A tyrosine on an exposed helix is the landmark of this site on a DUF1798 family protein from Bacillaceae, with a glycine beside it and a lysine one turn along. The binder is a nanobody. Every structure and every verdict on binding here comes from computation, with nothing measured.

Target sequence: MTEDEQKKLHLQTNKLKELNNEAYGYFKLYSEGEKAADFIETVKPFADQVKEELDEWKPLALEWIKWKKPPYLHPEQIDQMAENFEILSVTCFQKDTKRKKLTERYKSIEYTLSLILQP

Starting nanobody: QVQLVESGGGLVQAGGSLRLSCAASGYISGIVIVGWFRQAPGKEREGVAAMFSSTGRTLYADSVKGRFTISRDKGKNTVYLQMDSLKPEDTATYYCAAEWEDGDFDDYDHWGQGTQVTVSS

Numbering is sequential along each chain, not by an antibody scheme. Initially, CDR3 surrounds the target's Y24 and K28, CDR2 covers the stretch around its G25, and the framework meets the loop after that helix. Each variant is compared with the baseline, the best design so far, and its replacements are kept only if it comes out ahead.

## Variant 1: E99I, D104S

E99I and D104S, both in CDR3, come out behind in the prediction. The binder's E99 hydrogen-bonds to target Y24 and forms a salt bridge with K28, while its D104 has no consistent partner. The variant cannot be placed reliably. Isoleucine can make neither bond, which is a plausible cause, though the pair does not isolate it.

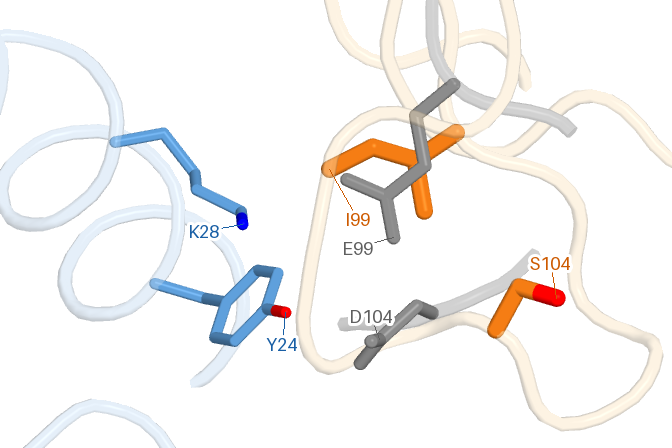
E99I and D104S near target Y24 and K28, with old side chains gray, new ones orange and target residues blue. Throughout, dashed lines are the polar contacts of just the one model drawn; a bond that most other predictions lack is treated as absent in the text.

## Variant 2: E99D, Y108W

The CDR3 replacements E99D and Y108W give a predicted gain. The shorter acid keeps both bonds to target Y24 and K28. Tryptophan lies against K28 as tyrosine did, and adds a hydrogen bond to its backbone. Either replacement could be responsible, and both enter the baseline.

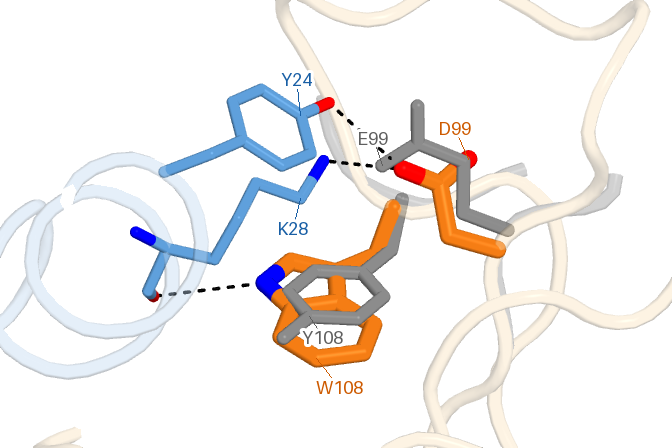
E99D and Y108W with target Y24 and K28.

## Variant 3: D104N, F105Q

With D104N and F105Q in CDR3, the prediction is about level. Binder residue 104 has little contact in either form. Glutamine gives up the ring's packing against target Y24 and T103, but still meets K107 and makes backbone hydrogen bonds to Y24 and K28. These may offset the lost packing and the loss of binder D99's bond to Y24.

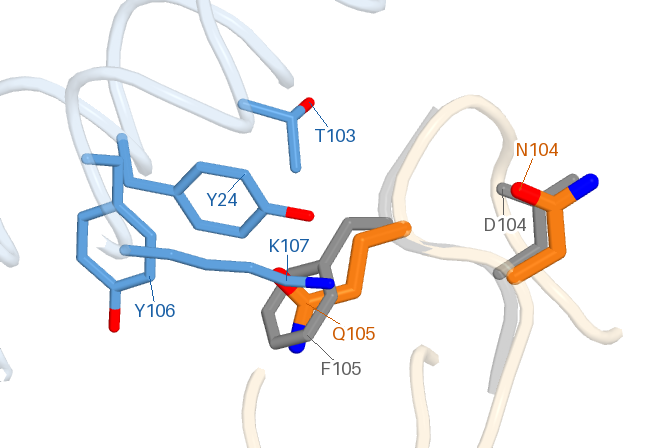
F105Q and D104N with target Y24, T103, Y106 and K107.

## Variant 4: I33Q, D106P

I33Q in CDR1 and D106P in CDR3 bring a large predicted loss. In the baseline, I33 grazes target G25 and the D106 backbone hydrogen-bonds to target R99. No trustworthy arrangement emerges for the variant. Proline might distort the loop, or glutamine might be too polar for its spot against the helix.

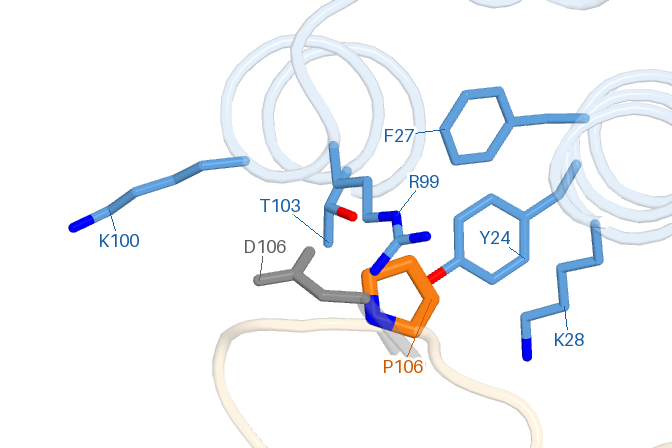
D106P with target Y24, K28, R99 and T103.

## Variant 5: L59R, D106E

Combining L59R in CDR2 with D106E in CDR3 puts the design far behind in the prediction. L59 rests on target G25 and Y26, where glycine's lack of a side chain leaves room for a nonpolar group, and D106 bonds through its backbone to target R99. A long, charged arginine may suit the G25 patch poorly, but the modelled complex is too uncertain to tell.

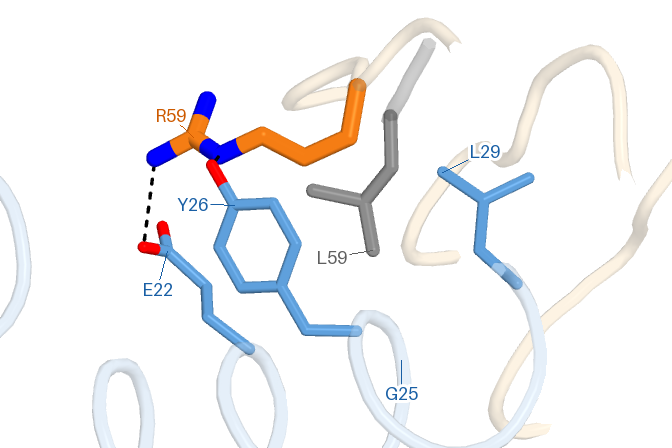
L59R with target E22, G25, Y26 and L29.

## Variant 6: L59I, D99E

L59I and the reversion D99E leave the prediction essentially unchanged. Isoleucine covers target G25 and Y26 and also reaches E22 and L29, although binder R57 loses its packing against E22. Glutamate keeps the bonds to target Y24 and K28. Both replacements preserve the local chemistry, which probably explains the tie.

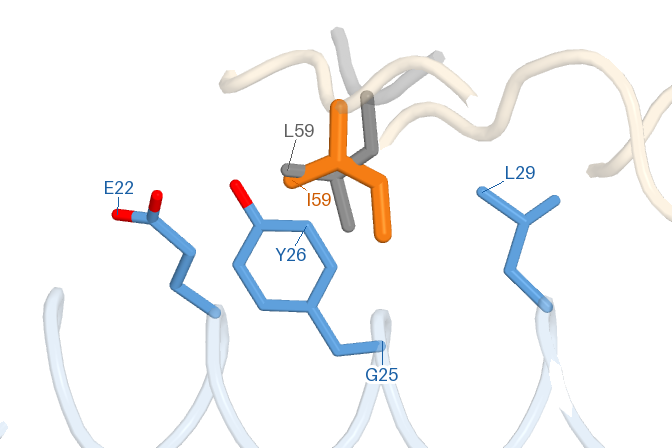
L59I with target E22, G25, Y26 and L29.

## Variant 7: F52L

F52L in CDR2 produces a large predicted gain and joins the baseline. Phenylalanine touches target N21, E22 and G25, while leucine keeps only N21 and E22. The contacts alone do not explain the improvement. Perhaps a smaller nonpolar side chain lets CDR2 settle more comfortably against the helix.

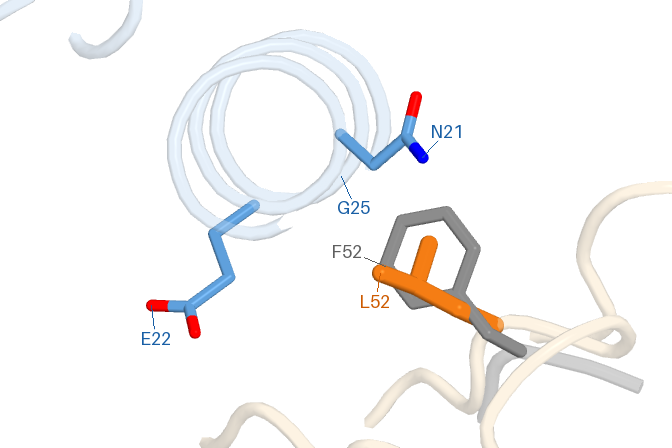
F52L with target N21, E22 and G25.

## Variant 8: L59T

On its own, L59T comes out far behind in the prediction. Threonine still meets target G25 and Y26, but offers less nonpolar surface and brings a hydroxyl that may be costly to bury. The wider interface shifts too: framework E44 and R45 lose salt bridges to target K95 and E32, while binder R57 gains one to E18.

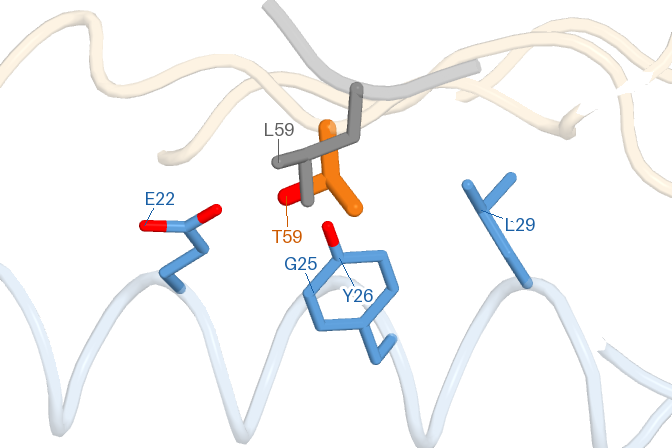
L59T with target E22, G25, Y26 and L29.

## Variant 9: L59S, D104E

L59S with D104E is a large predicted loss. Serine stays on target G25 and Y26 and even hydrogen-bonds to the E22 backbone, while the new glutamate finds no lasting partner. Binder L52 loses contact with target E22, and binder K65 its bond to T42. The added hydrogen bond seems a poor substitute for leucine's nonpolar bulk, in keeping with the threonine result.

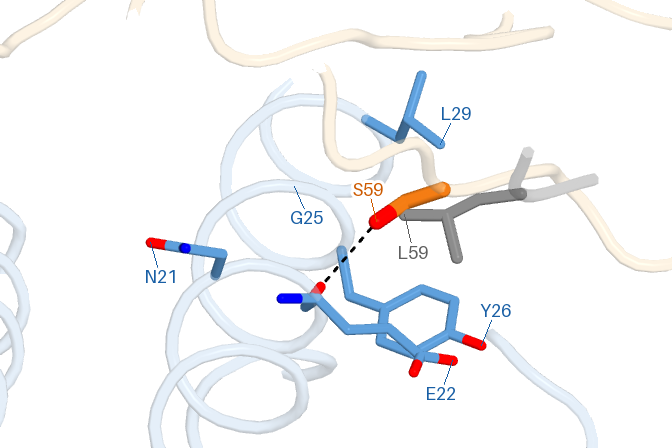
L59S with target N21, E22, G25, Y26 and L29.

## Variant 10: D99K

The charge reversal D99K comes out behind in the prediction. Aspartate bonds to both Y24 and K28 on the target, whereas lysine only brushes Y24. The likely cost is losing those bonds while placing a positive charge near K28.

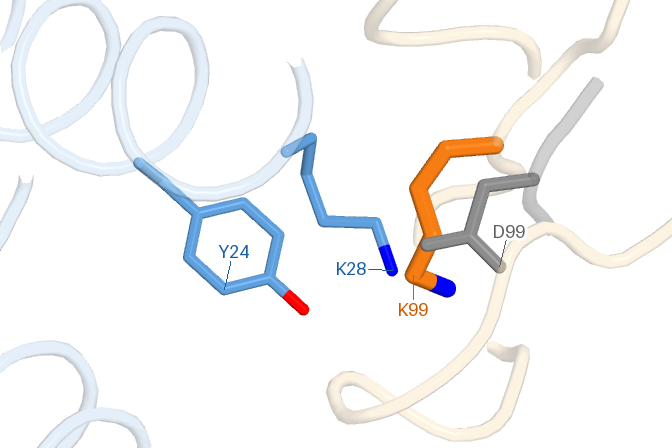
D99K with target Y24 and K28.

## Variant 11: V32D, L52D

V32D in CDR1 and L52D in CDR2 fall far behind in the prediction. Binder residue 32 only skims target Y24 before and after, but residue 52 loses its hold on target N21 and E22. Repulsion between the new aspartate and E22 is a reasonable guess, although V32D may contribute.

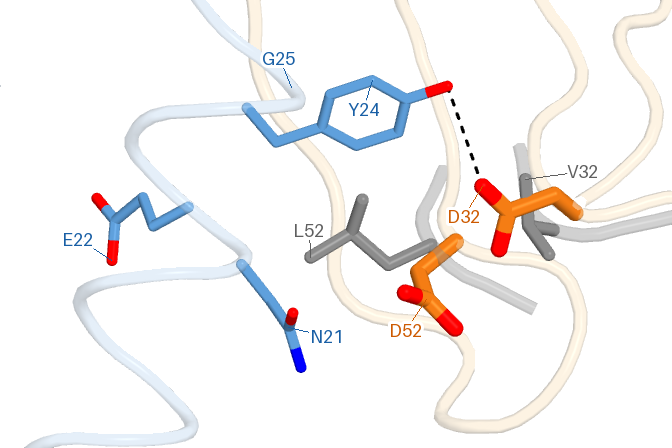
L52D and V32D with target N21, E22, Y24 and G25.

## Variant 12: F105G, W108F

For F105G and W108F, the result is a predicted loss. Glycine leaves only faint contact where the ring lay against target Y24, T103, Y106 and K107, and it may loosen CDR3. Phenylalanine at 108 still touches target K28 but lacks the indole NH to bond with its backbone. The two effects cannot be separated here.

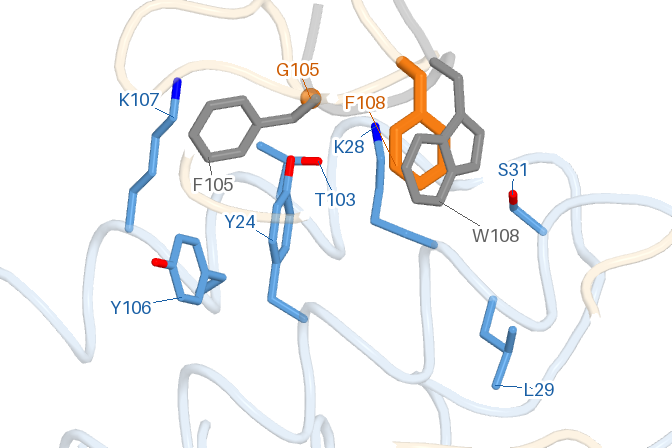
F105G and W108F with target Y24, K28, T103, Y106 and K107.

## Variant 13: D107Q, W108D

D107Q and W108D in CDR3 come out behind in the prediction. The salt bridge to target R99 passes from binder position 107 to 108, and glutamine makes a backbone hydrogen bond to R99. Both positions lose their hydrogen bonds to target K28, however, and tryptophan's packing goes too. Pairing with R99 apparently does not make up for that.

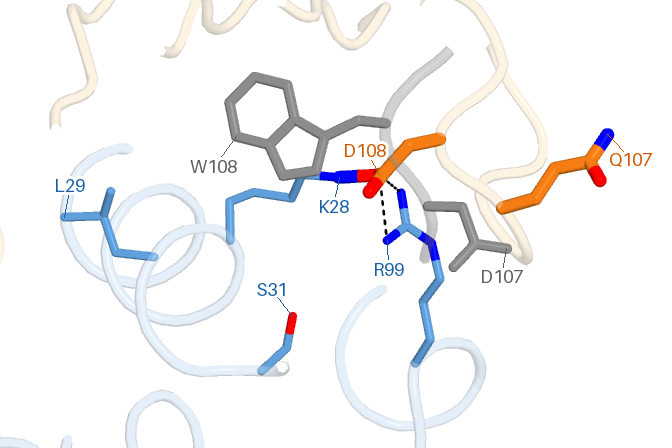
W108D and D107Q with target K28, L29, S31 and R99.

## Variant 14: A50S, D99N

A50S in CDR2 and D99N in CDR3 give a predicted loss. Serine, like alanine, makes only glancing contact near target L29. Asparagine hydrogen-bonds to target K28 but loses the salt bridge and the bond to Y24. This suggests that the charge at 99 matters, though A50S is not ruled out.

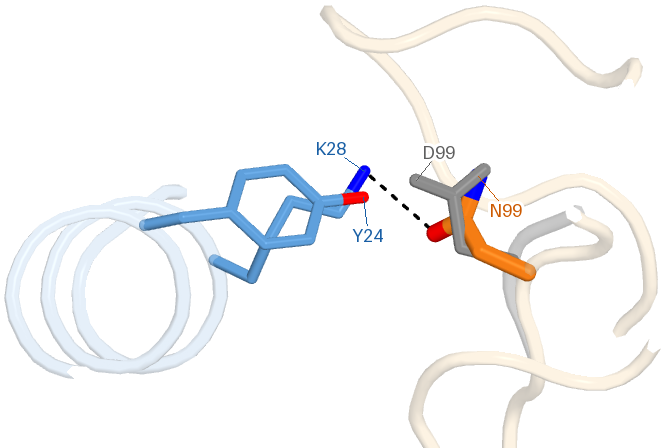
D99N with target Y24 and K28.

## Variant 15: F105V

F105V makes little difference to the prediction. Valine retains contact with target T103 and gives up Y24, Y106 and K107. The ring's broad contact therefore seems to contribute less than its size suggests.

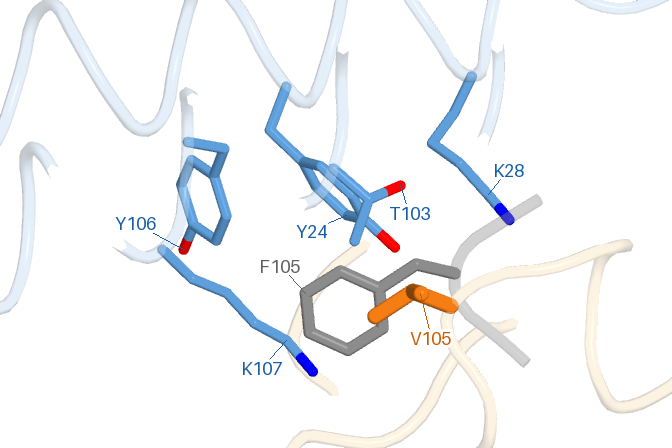
F105V with target Y24, K28, T103, Y106 and K107.

## Variant 16: L52N, L59A

Together, L52N and L59A cause a large predicted loss. The two CDR2 leucines cover target N21, E22, G25 and Y26, and without them the nanobody has no dependable modelled position. Making one polar and trimming the other probably removes too much nonpolar surface.

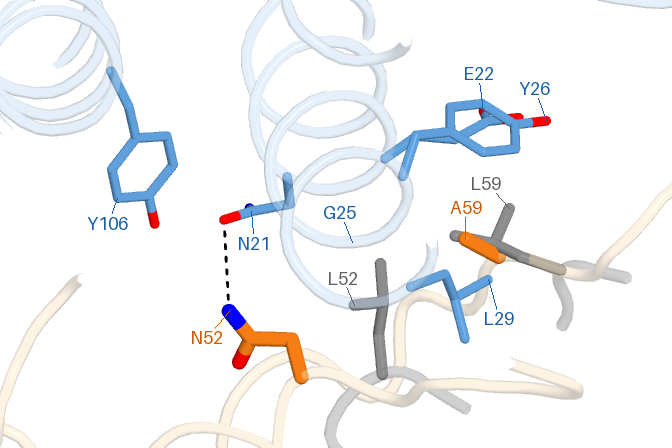
L59A and L52N with target N21, E22, G25 and Y26.

## Variant 17: F105I

F105I roughly ties with the baseline in the prediction. Like valine, isoleucine keeps only target T103 from the ring's partners, which again suggests that an aromatic side chain is optional here.

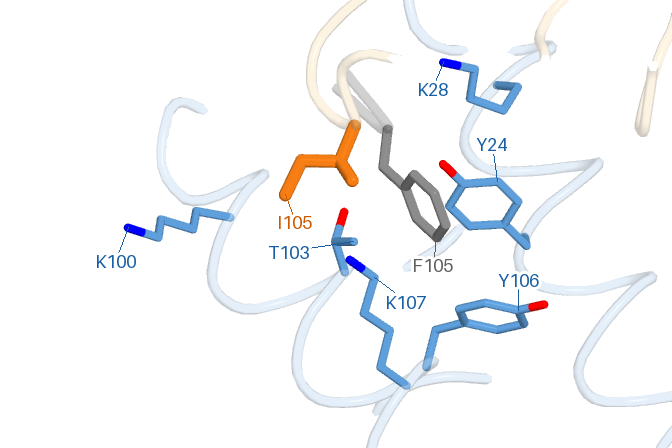
F105I with target Y24, T103, Y106 and K107.

## Variant 18: L52F, D99E

The reversions L52F and D99E land far behind in the prediction. Phenylalanine regains contact with target G25, and glutamate keeps the bonds to Y24 and K28. Since F52L alone gave a large predicted gain, the returning ring is the likelier cause, possibly by crowding the helix.

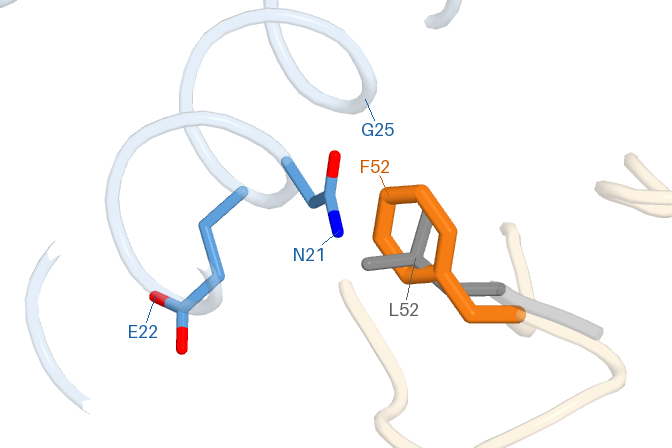
L52F with target N21, E22 and G25.

## Variant 19: V32F, I33L

V32F and I33L in CDR1 come out ahead in the prediction, and both are kept. Where valine hardly reached target Y24, phenylalanine lies against Y24 and N21. Leucine extends its position's contact from target G25 to Y24 and K28. Binder F105 also shifts, gaining target F27 and L88 while losing K107 and its backbone bond to K28. Fuller coverage of Y24 may explain the gain, but neither replacement is tested alone.

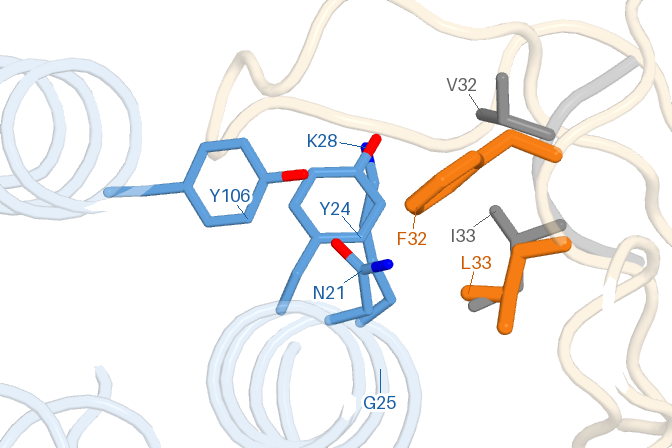
I33L and V32F with target N21, Y24, G25 and K28.

## What this target wants

The best design carries V32F, I33L, F52L, E99D and Y108W. It comes out far ahead of the start in the prediction, with a confidently modelled interface.

Final nanobody: QVQLVESGGGLVQAGGSLRLSCAASGYISGIFLVGWFRQAPGKEREGVAAMLSSTGRTLYADSVKGRFTISRDKGKNTVYLQMDSLKPEDTATYYCAADWEDGDFDDWDHWGQGTQVTVSS

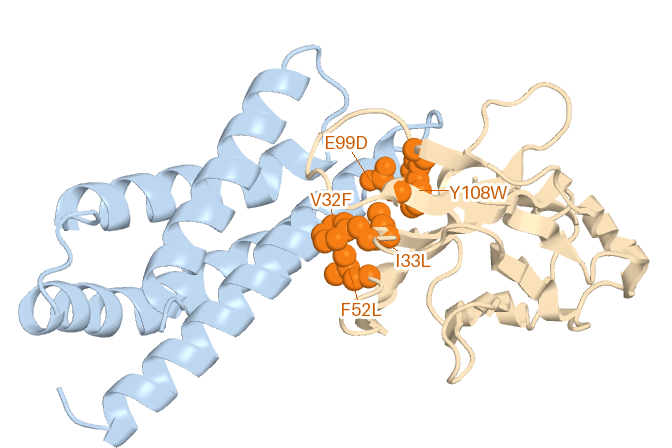
The final complex, with the target pale blue, the binder pale orange and side chains that differ from the start as orange spheres.

The predictions favor medium-sized aliphatic side chains in CDR2, against the target helix from N21 to Y26: leucine at binder position 52, and leucine or isoleucine at 59. Around target Y24 and K28, they favor an acid at binder position 99, along with tryptophan at 108 and phenylalanine and leucine at 32 and 33, although support for those three comes only from paired replacements. Position 105 is more forgiving, accepting valine, isoleucine or, alongside D104N, glutamine.

The predictions argue against phenylalanine or polar residues at binder position 52, small, polar or charged residues at 59, and removing the negative charge at 99. Glycine at 105, proline at 106 and replacements that give up the bond from 108 to the target's K28 backbone also deserve caution, though each is tested only as part of a pair.